# A minibinder against a GntR family transcriptional regulator

The target was a GntR family transcriptional regulator from Actinomycetes.

Target sequence: MPTGSDSRALYERVADSLRTSIERGELAPGDTVPPEQELAESHGVSRQTVRQALQQLTNEGLLSSGRGRGRTVRSQARLRWRLSHFESQGNHTADADAWANEVQDQGHLPLQEVSVGLEIPPKAVAERLNLDPEKDIVVVRRRLRYVDDVPFQVADSYFPEDLARGTALMQPKNVSVPGGLLASIGRAQTRMVDEIQIRMPTKDESSRLGLPAGTPVAEHMRTGYDADGLPVRVMVTIAPGDRHTLVYELDAS

Starting binder sequence: MESYEILKNLFVKEGPERFGISEEEAEKIADENRDLVKYLAEFYESVGDFEDLSFEQVEPLLRLLLN

Here is the predicted structure of the unmutated complex.
Amino acid sequence: MPTGSDSRALYERVADSLRTSIERGELAPGDTVPPEQELAESHGVSRQTVRQALQQLTNEGLLSSGRGRGRTVRSQARLRWRLSHFESQGNHTADADAWANEVQDQGHLPLQEVSVGLEIPPKAVAERLNLDPEKDIVVVRRRLRYVDDVPFQVADSYFPEDLARGTALMQPKNVSVPGGLLASIGRAQTRMVDEIQIRMPTKDESSRLGLPAGTPVAEHMRTGYDADGLPVRVMVTIAPGDRHTLVYELDAS
Amino acid sequence: MESYEILKNLFVKEGPERFGISEEEAEKIADENRDLVKYLAEFYESVGDFEDLSFEQVEPLLRLLLN
Repeated sequence: MPTGSDSRALYERVADSLRTSIERGELAPGDTVPPEQELAESHGVSRQTVRQALQQLTNEGLLSSGRGRGRTVRSQARLRWRLSHFESQGNHTADADAWANEVQDQGHLPLQEVSVGLEIPPKAVAERLNLDPEKDIVVVRRRLRYVDDVPFQVADSYFPEDLARGTALMQPKNVSVPGGLLASIGRAQTRMVDEIQIRMPTKDESSRLGLPAGTPVAEHMRTGYDADGLPVRVMVTIAPGDRHTLVYELDAS
Repeated sequence: MESYEILKNLFVKEGPERFGISEEEAEKIADENRDLVKYLAEFYESVGDFEDLSFEQVEPLLRLLLN
């Protein structure tokens, strides 16, 4: 089947043909790829060759995993997540938080599920909040965030329990206030330290976010400090690397 | 039943096997730590989960009573 001018394996030629169809929009995000037998006939190859081509495209992140319903074309949309921008006062409204405003500004529909719990602080959180896991408790606000009905990131905020007690931080609902929840209790963040680790997801993260195999995540850990230099929040965000561009825009004055 | 009593009863009922203490010791520990038990109970009542609260959900926090 290969000609003298085409040294690619048959499965690579099938994969390249399908990739081109995806790039041209002939197969749109959410479309189901034609059945293996149909592709085999149209390309003049075996079904095994088609399976190999589809697996290659799945490994490249262009198709979803085949789980008995065929493969679909994955969306390649990325959210520009402006990390220096989210904490500005201009992003807070009475009916949405800064993340939701950023998603809407990019033409997408945000949704998040919020729960609140009391926990023994995880080691990394305890270290950054100057807490003792044998004595101290944190309030955690857990968020699973969706963009256009697709799970998009996990964002958990941890607060010293004594800081959060008796405040809106204890409420299991998505409440947005001017300047943020910490500012509303006189503990506004004035300095932040971001730690970003690129890593492979845990099984739980992959399941909750519907990640294709081989999709790395950014683990973004932000420690916020108030005007007295005291740590007031650790936010841990798991952001899939194929769906986020992390943007820092800093004044160099 | 008040939320404090519910959480105390959960600790006394399931804590002995899990923490290696007697029911008498569990009663004493809960009574000596009344403020913490009350605070935890009021928190879980306020978030609406209290009627279905399992021991596993609160066990790490209840272990603080042993300190």

All structures, and all gains or losses in binding, were computed rather than measured.

## The faces of binder helices 3 and 4

Round 1 concerned the binder mutations F43M/V47F, and predicted binding worsened. In the starting design, Phe43 lay against the target's Val116, Gly117, Leu118 and Met170, while Val47 rested on target Pro172. The variant could not be placed on the target with confidence. Losing a flat ring at one site or adding bulk at the other may have spoiled the fit, and the starting design remained the current lead.

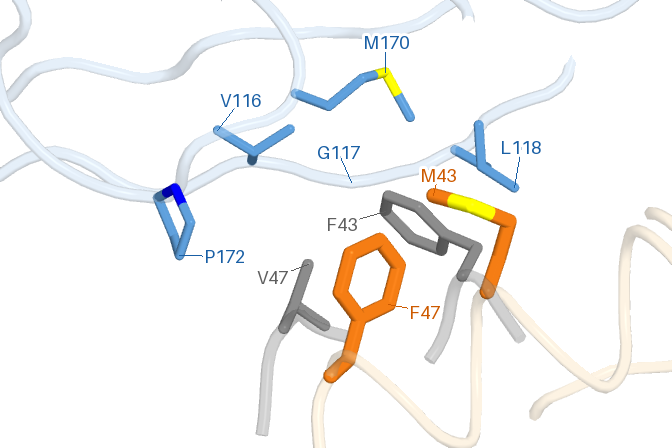
F43M/V47F near target Val116, Gly117, Leu118, Met170 and Pro172, with old side chains gray, new ones orange and target residues blue. Here and below, any dashes link polar atoms that lie close in one sampled model; a bond that most other predictions lack is treated as absent in the text.

Following F43W/L61Y/L64D in round 2, modelled binding was reduced. On binder helix 4, Leu61 had covered the target's Leu118, Glu119, Ile120 and Ile137, and Leu64 had shared those isoleucines. No reliable pose emerged. Larger rings may have crowded the interface, and aspartate is costly to bury against hydrocarbon, but these effects could not be separated. None of the mutations was kept.

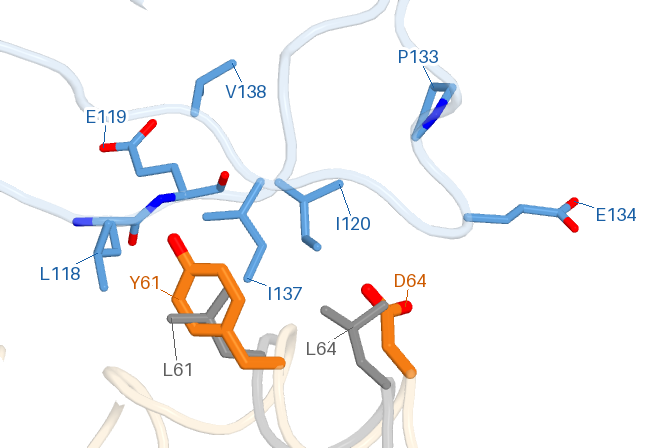
L61Y/L64D laid onto the earlier design's pose, near target Leu118, Glu119, Ile120 and Ile137.

In round 3, the Y39W/L61A variant's computed affinity was lower than that of the current lead. Binder Tyr39 had touched the target's Leu118, Glu161 and Arg165 and hydrogen-bonded to Glu161. Tryptophan lacks tyrosine's hydroxyl, and alanine covers much less surface than leucine. Either could have mattered, though the variant's binding mode was uncertain. It was set aside.

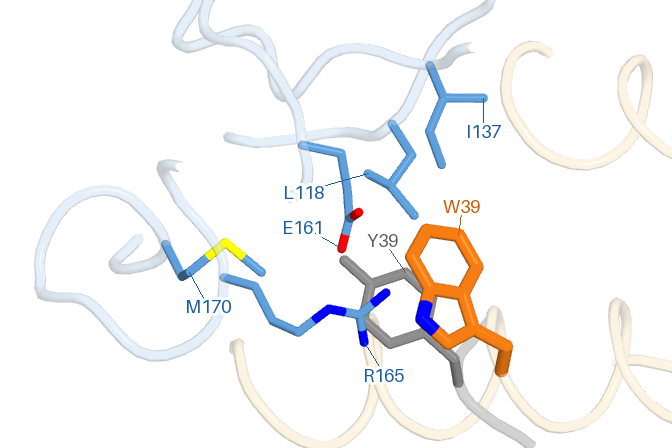
Y39W beside target Leu118, Glu161 and Arg165.

The mutations examined in round 4 were L61K/L64G: predicted binding weakened. Both binder leucines over target Ile120 and Ile137 were removed, and no dependable complex was obtained. Lysine brought charge to a largely nonpolar patch, while glycine offered no side chain and may have loosened the helix. The starting design stayed in place.

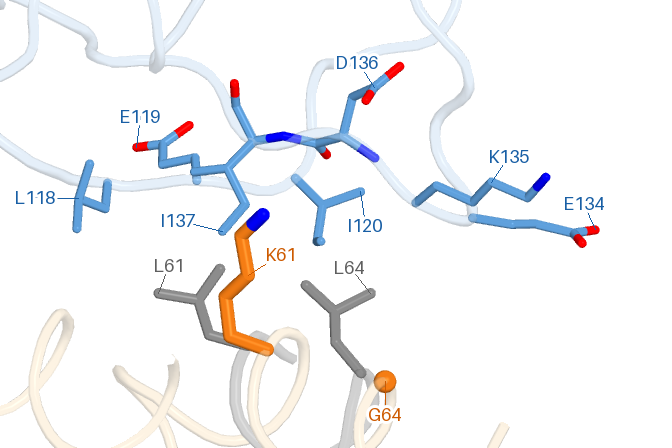
L61K/L64G superimposed on the earlier design's pose, near target Leu118, Ile120 and Ile137.

## Binder position 39 and the C-terminal end

Following Y39R/E42D in round 5, predicted binding was enhanced. Where binder Tyr39 had hydrogen-bonded to target Glu161, Arg39 formed a salt bridge. It gave up the contact with target Leu118 and lay against target Arg165, despite their like charges. Binder position 42 had no steady contact before or after, and Leu64 gained packing against target Glu134. The salt bridge was the likeliest source of the gain, although neither mutation was tested alone. This variant became the current lead.

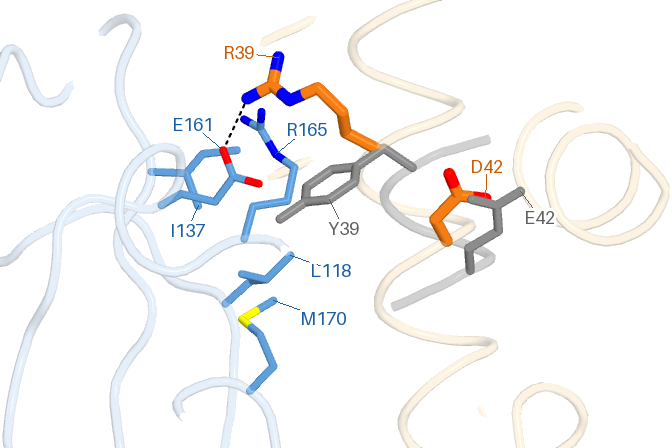
Y39R/E42D with target Leu118, Glu161 and Arg165.

The Q57R/L64R variant of round 6 had a far lower computed affinity than the current lead. Binder Gln57 had made no lasting contact, whereas Leu64 had sat against the target's Ile120, Glu134, Lys135 and Ile137. Without a trustworthy pose for the variant, the contacts did not explain so large a drop. The pair was not adopted.

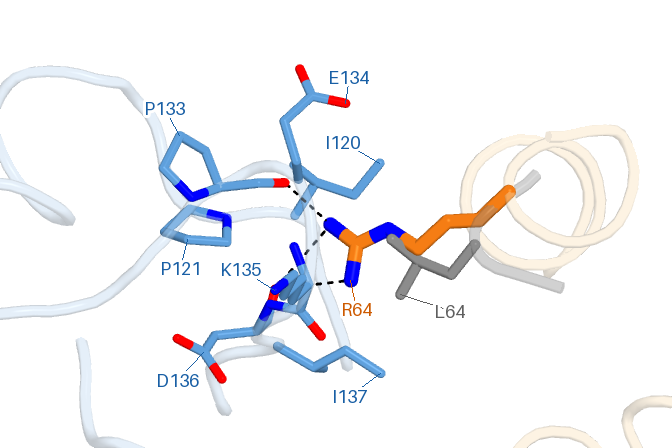
L64R near target Ile120, Pro121 and the stretch from Pro133 to Ile137.

Round 7 concerned L36Y/L64R, and predicted binding held about level. Binder Arg64 lay against target Ile120 and Lys135 and hydrogen-bonded to the backbone of the target loop formed by Pro133, Glu134, Lys135 and Asp136. Tyr36, like the leucine it replaced, only grazed target Ile137. Binder Phe43 gained contact with target Val139, but Leu61 lost target Glu119, and Asn67 lost its hydrogen bond to the target's Glu134 backbone. Gains and losses may have cancelled, and the current lead was retained.

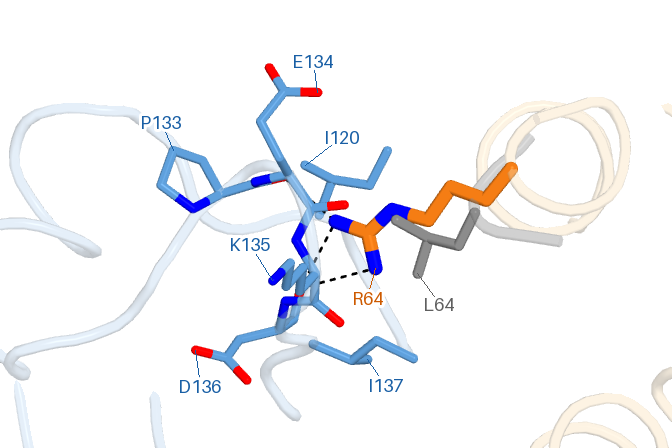
L64R beside target Ile120, Pro133, Glu134, Lys135 and Asp136.

Following L40R/L64F/N67R in round 8, modelled binding was greatly reduced. Binder Leu40 had lightly brushed target Leu118 and Ile137, Leu64 had packed beside the target loop, and Asn67 had bonded to that loop's backbone at Glu134. The variant found no convincing placement and was discarded. A charge at position 40, next to nonpolar side chains, was one plausible cause among the three changes.

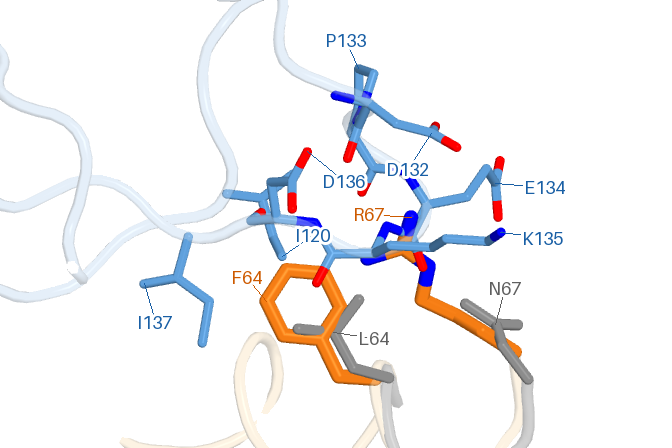
L64F/N67R laid onto the earlier design's pose, near target Ile120 and Asp132 through Ile137.

In round 9, the F43Q/L64K variant's expected affinity fell far below that of the current lead. Glutamine replaced the binder ring that had spanned target Val116 to Leu118 and Met170, and lysine replaced the leucine on target Ile120 and Ile137. The new contacts could not be established, but making both hydrophobic sites polar probably cost too much packing. Neither mutation was carried forward.

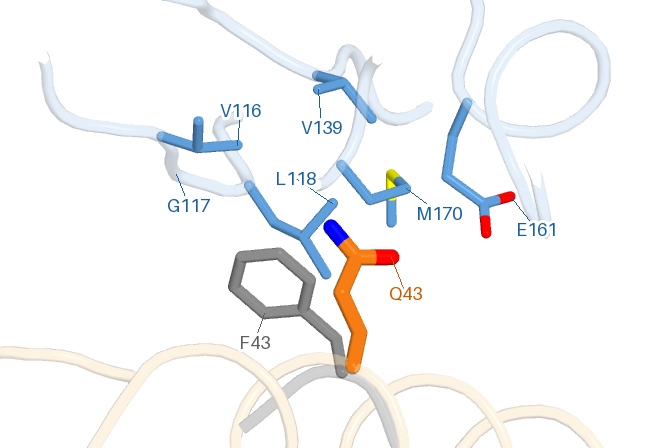
F43Q superimposed on the earlier design's pose, near target Val116, Gly117, Leu118 and Met170.

The mutations examined in round 10 were V47I/D49E/L64R: predicted binding improved. In the current lead, binder Val47 had only skimmed target Met170, whereas the larger Ile47 settled on target Pro172. Binder position 49 still had no steady partner. Arg64 again hydrogen-bonded to the target backbone from Pro133 to Asp136, packing against Ile120 and Pro133 through Lys135. Binder Leu40 gained packing on target Leu118, while Asn67 lost its backbone bond.

Arginine suits such a loop because its aliphatic stem can lie on a nonpolar surface while its guanidinium group donates hydrogen bonds to carbonyls. Yet L64R had now accompanied a large loss, a tie and a gain, so its value apparently depended on the mutations around it. All three changes entered the current lead.

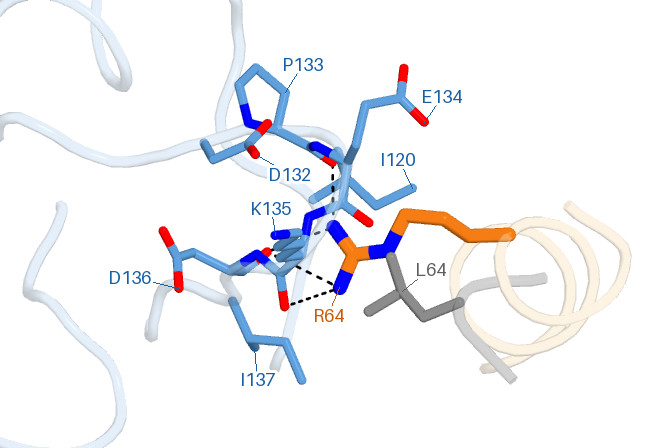
L64R with target Ile120 and the residues from Asp132 to Ile137.

## The flanks of the hydrophobic patch

Following S3P/Q57R in round 11, computed binding was enhanced. Unlike the glutamine before it, binder Arg57 hydrogen-bonded to the backbone of target Val116, and binder Tyr44 gained a bond to the backbone of target Leu118. Position 3, in binder helix 1, made no steady contact in either form. The bonds along the target strand offered a reasonable explanation, though a contribution from the proline could not be excluded. Both mutations were kept. The current lead thus contained both arginines of round 6, which suggested that the pair had no inherent conflict.

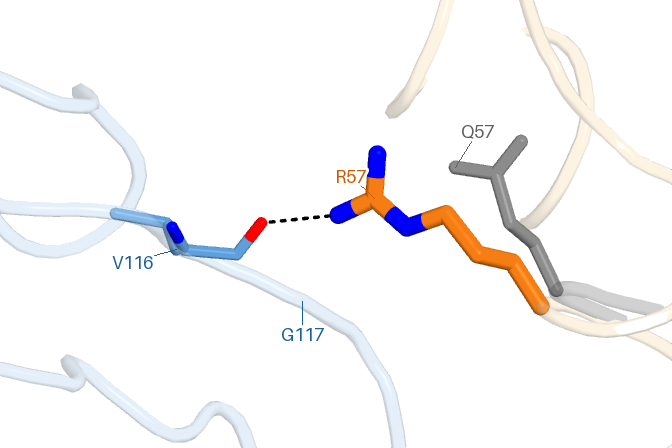
Q57R beside target Val116 and Gly117.

The S46E/S54E variant of round 12 had a higher predicted affinity than the current lead. Binder Ser46 had lacked a steady partner, but Glu46 reached target Met170, presumably through its methylene groups. Binder position 54 remained unengaged. Nearby, the binder's Arg39 gained a backbone hydrogen bond with target Arg165, Phe43 met that same arginine, and Tyr44 settled against target Gly117, while Arg64 lost its bond to the target's Glu134 backbone. Helix 3 seemed to sit more snugly, and the variant became the current lead.

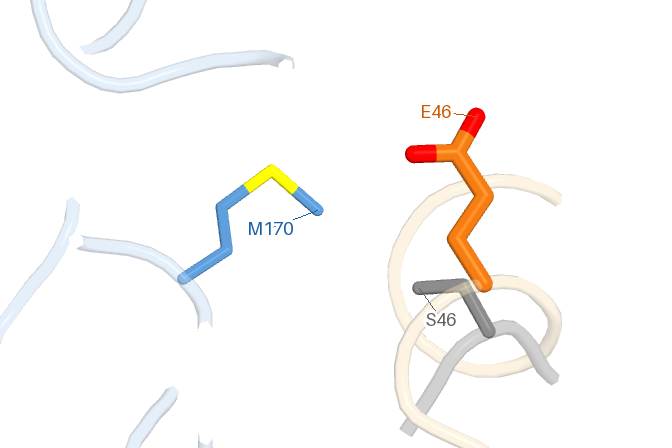
S46E next to target Met170.

Round 13 concerned R34Y/L36Y, and modelled binding worsened. Binder position 34 had no stable contact as either residue, and position 36 still only brushed target Ile137. The differences lay elsewhere: binder Leu40 lost its packing on target Leu118, and Arg64 exchanged packing on target Glu134 for a bond to its backbone. The tyrosines may have shifted the binder indirectly, and they were not retained.

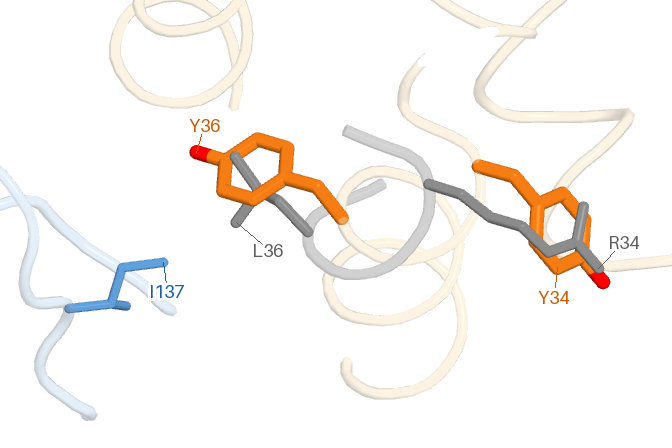
R34Y/L36Y with target Ile137.

## The arginines of binder helices 3 and 4

Following E49V/R64F in round 14, predicted binding was sharply reduced. Binder Phe64 still touched target Ile120 and Glu134, but it lost the packing on Lys135 and could not reproduce arginine's hydrogen bonds to the backbone of Pro133, Lys135 and Asp136. Binder Val49 also lacked the glancing contacts that Glu49 had made with target Val116 and Pro172. Loss of the loop bonds was probably the greater cost. The current lead stood.

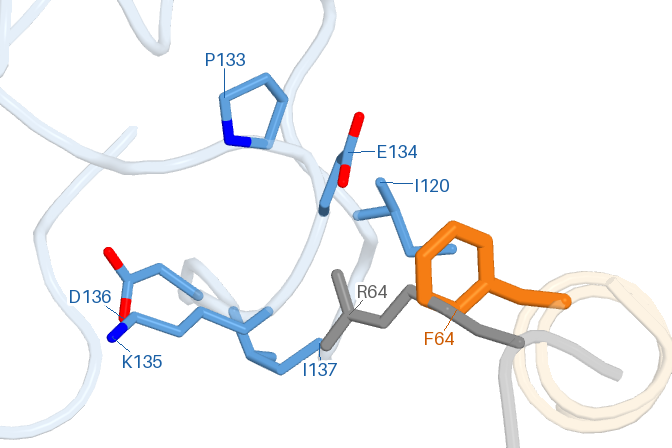
R64F near target Ile120, Pro133, Glu134, Lys135 and Asp136.

In round 15, the R39T/Y44T/I47V variant's computed affinity was far lower than that of the current lead. Binder Arg39 had supplied the salt bridge to target Glu161, Tyr44 had engaged target Gly117 and the Leu118 backbone, and Ile47 had covered target Met170 and Pro172. All three replacements were smaller and may have fallen short of these partners, but no credible pose was available to show it. The variant was dropped.

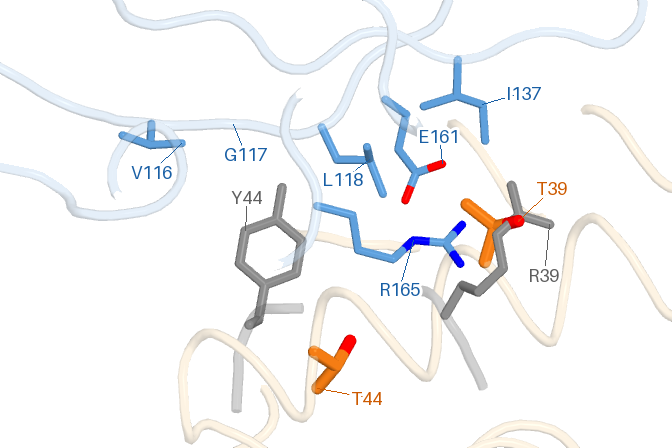
R39T/Y44T with target Gly117, Leu118, Glu161 and Arg165.

The mutations examined in round 16 were R39Q/D42S: predicted binding worsened greatly. Binder Gln39 still hydrogen-bonded to target Glu161, but a neutral amide could not form the salt bridge. Ser42 lost the faint contact that Asp42 had made with target Arg165, and binder Phe43 also parted from that residue. Together with round 5, this pointed to the value of a positive charge facing Glu161, although removing an acid near Arg165 may have contributed. Neither mutation was kept.

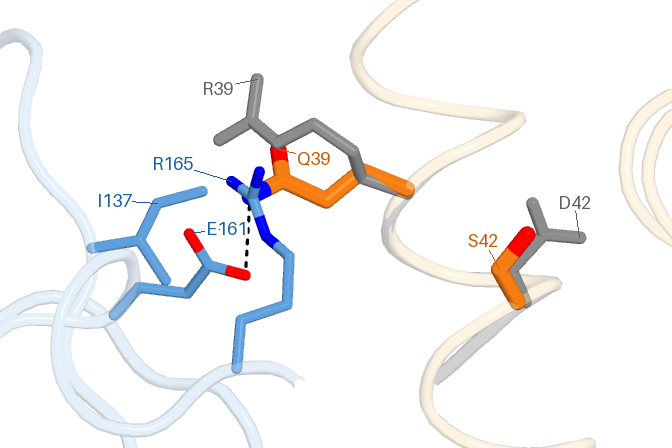
R39Q/D42S beside target Ile137, Glu161 and Arg165.

Following L36Y/R57Q in round 17, modelled binding was reduced. Binder Gln57 lost arginine's bond to the target's Val116 backbone and merely skimmed Leu118, while Tyr36 remained marginal against target Ile137. As in round 13, binder Leu40 lost its packing on target Leu118, and Arg64 traded packing on target Glu134 for a backbone bond. The repetition hinted that L36Y caused these shifts, so the decline could not be assigned to R57Q alone. The current lead was unchanged.

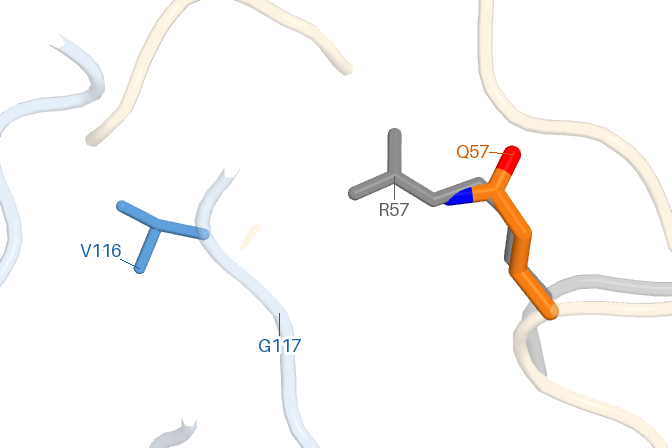
R57Q next to target Val116 and Gly117.

## The interface as a whole

The best design was the one from round 12, which was predicted to bind far better than the start and had a confidently modelled interface. It carried S3P/Y39R/E42D/S46E/V47I/D49E/S54E/Q57R/L64R.

Final binder sequence: MEPYEILKNLFVKEGPERFGISEEEAEKIADENRDLVKRLADFYEEIGEFEDLEFERVEPLLRRLLN

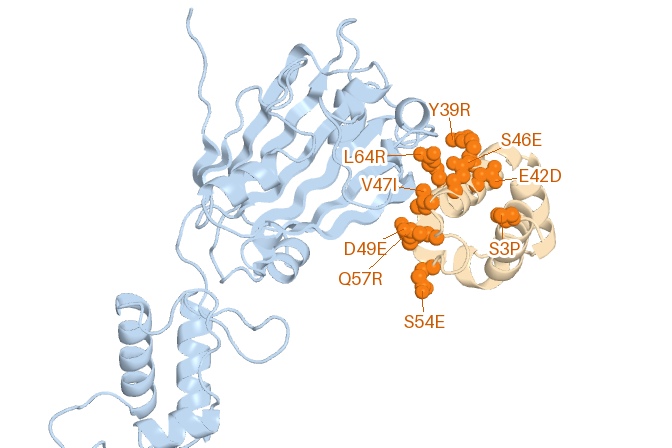
The whole final complex, with the target pale blue, the binder pale orange and side chains that differ from the start as orange spheres.

The predictions favored a hydrophobic center on binder helices 3 and 4. This meant an aromatic Phe43 over the target's Gly117, Leu118, Val139 and Met170, an aliphatic Leu61 over target Leu118, Ile120 and Ile137, Leu40 on target Leu118, and a branched Ile47 on target Met170 and Pro172.

Around that center they favored long side chains with polar ends. Binder Arg39 paired its charge with target Glu161, Tyr44 and Arg57 bonded to the target strand's backbone at Leu118 and Val116 respectively, Arg64 bonded to the backbone of the target's Pro133 to Asp136 loop, and Glu46 extended the packing on target Met170.

They disfavored variants that replaced binder Phe43 or Leu61, put a charge at position 40, or exchanged the arginines at 39, 57 or 64 for neutral residues, and no variant with tyrosine at 36 brought a gain. Because every round combined mutations, these preferences were best supported for the residues as a set.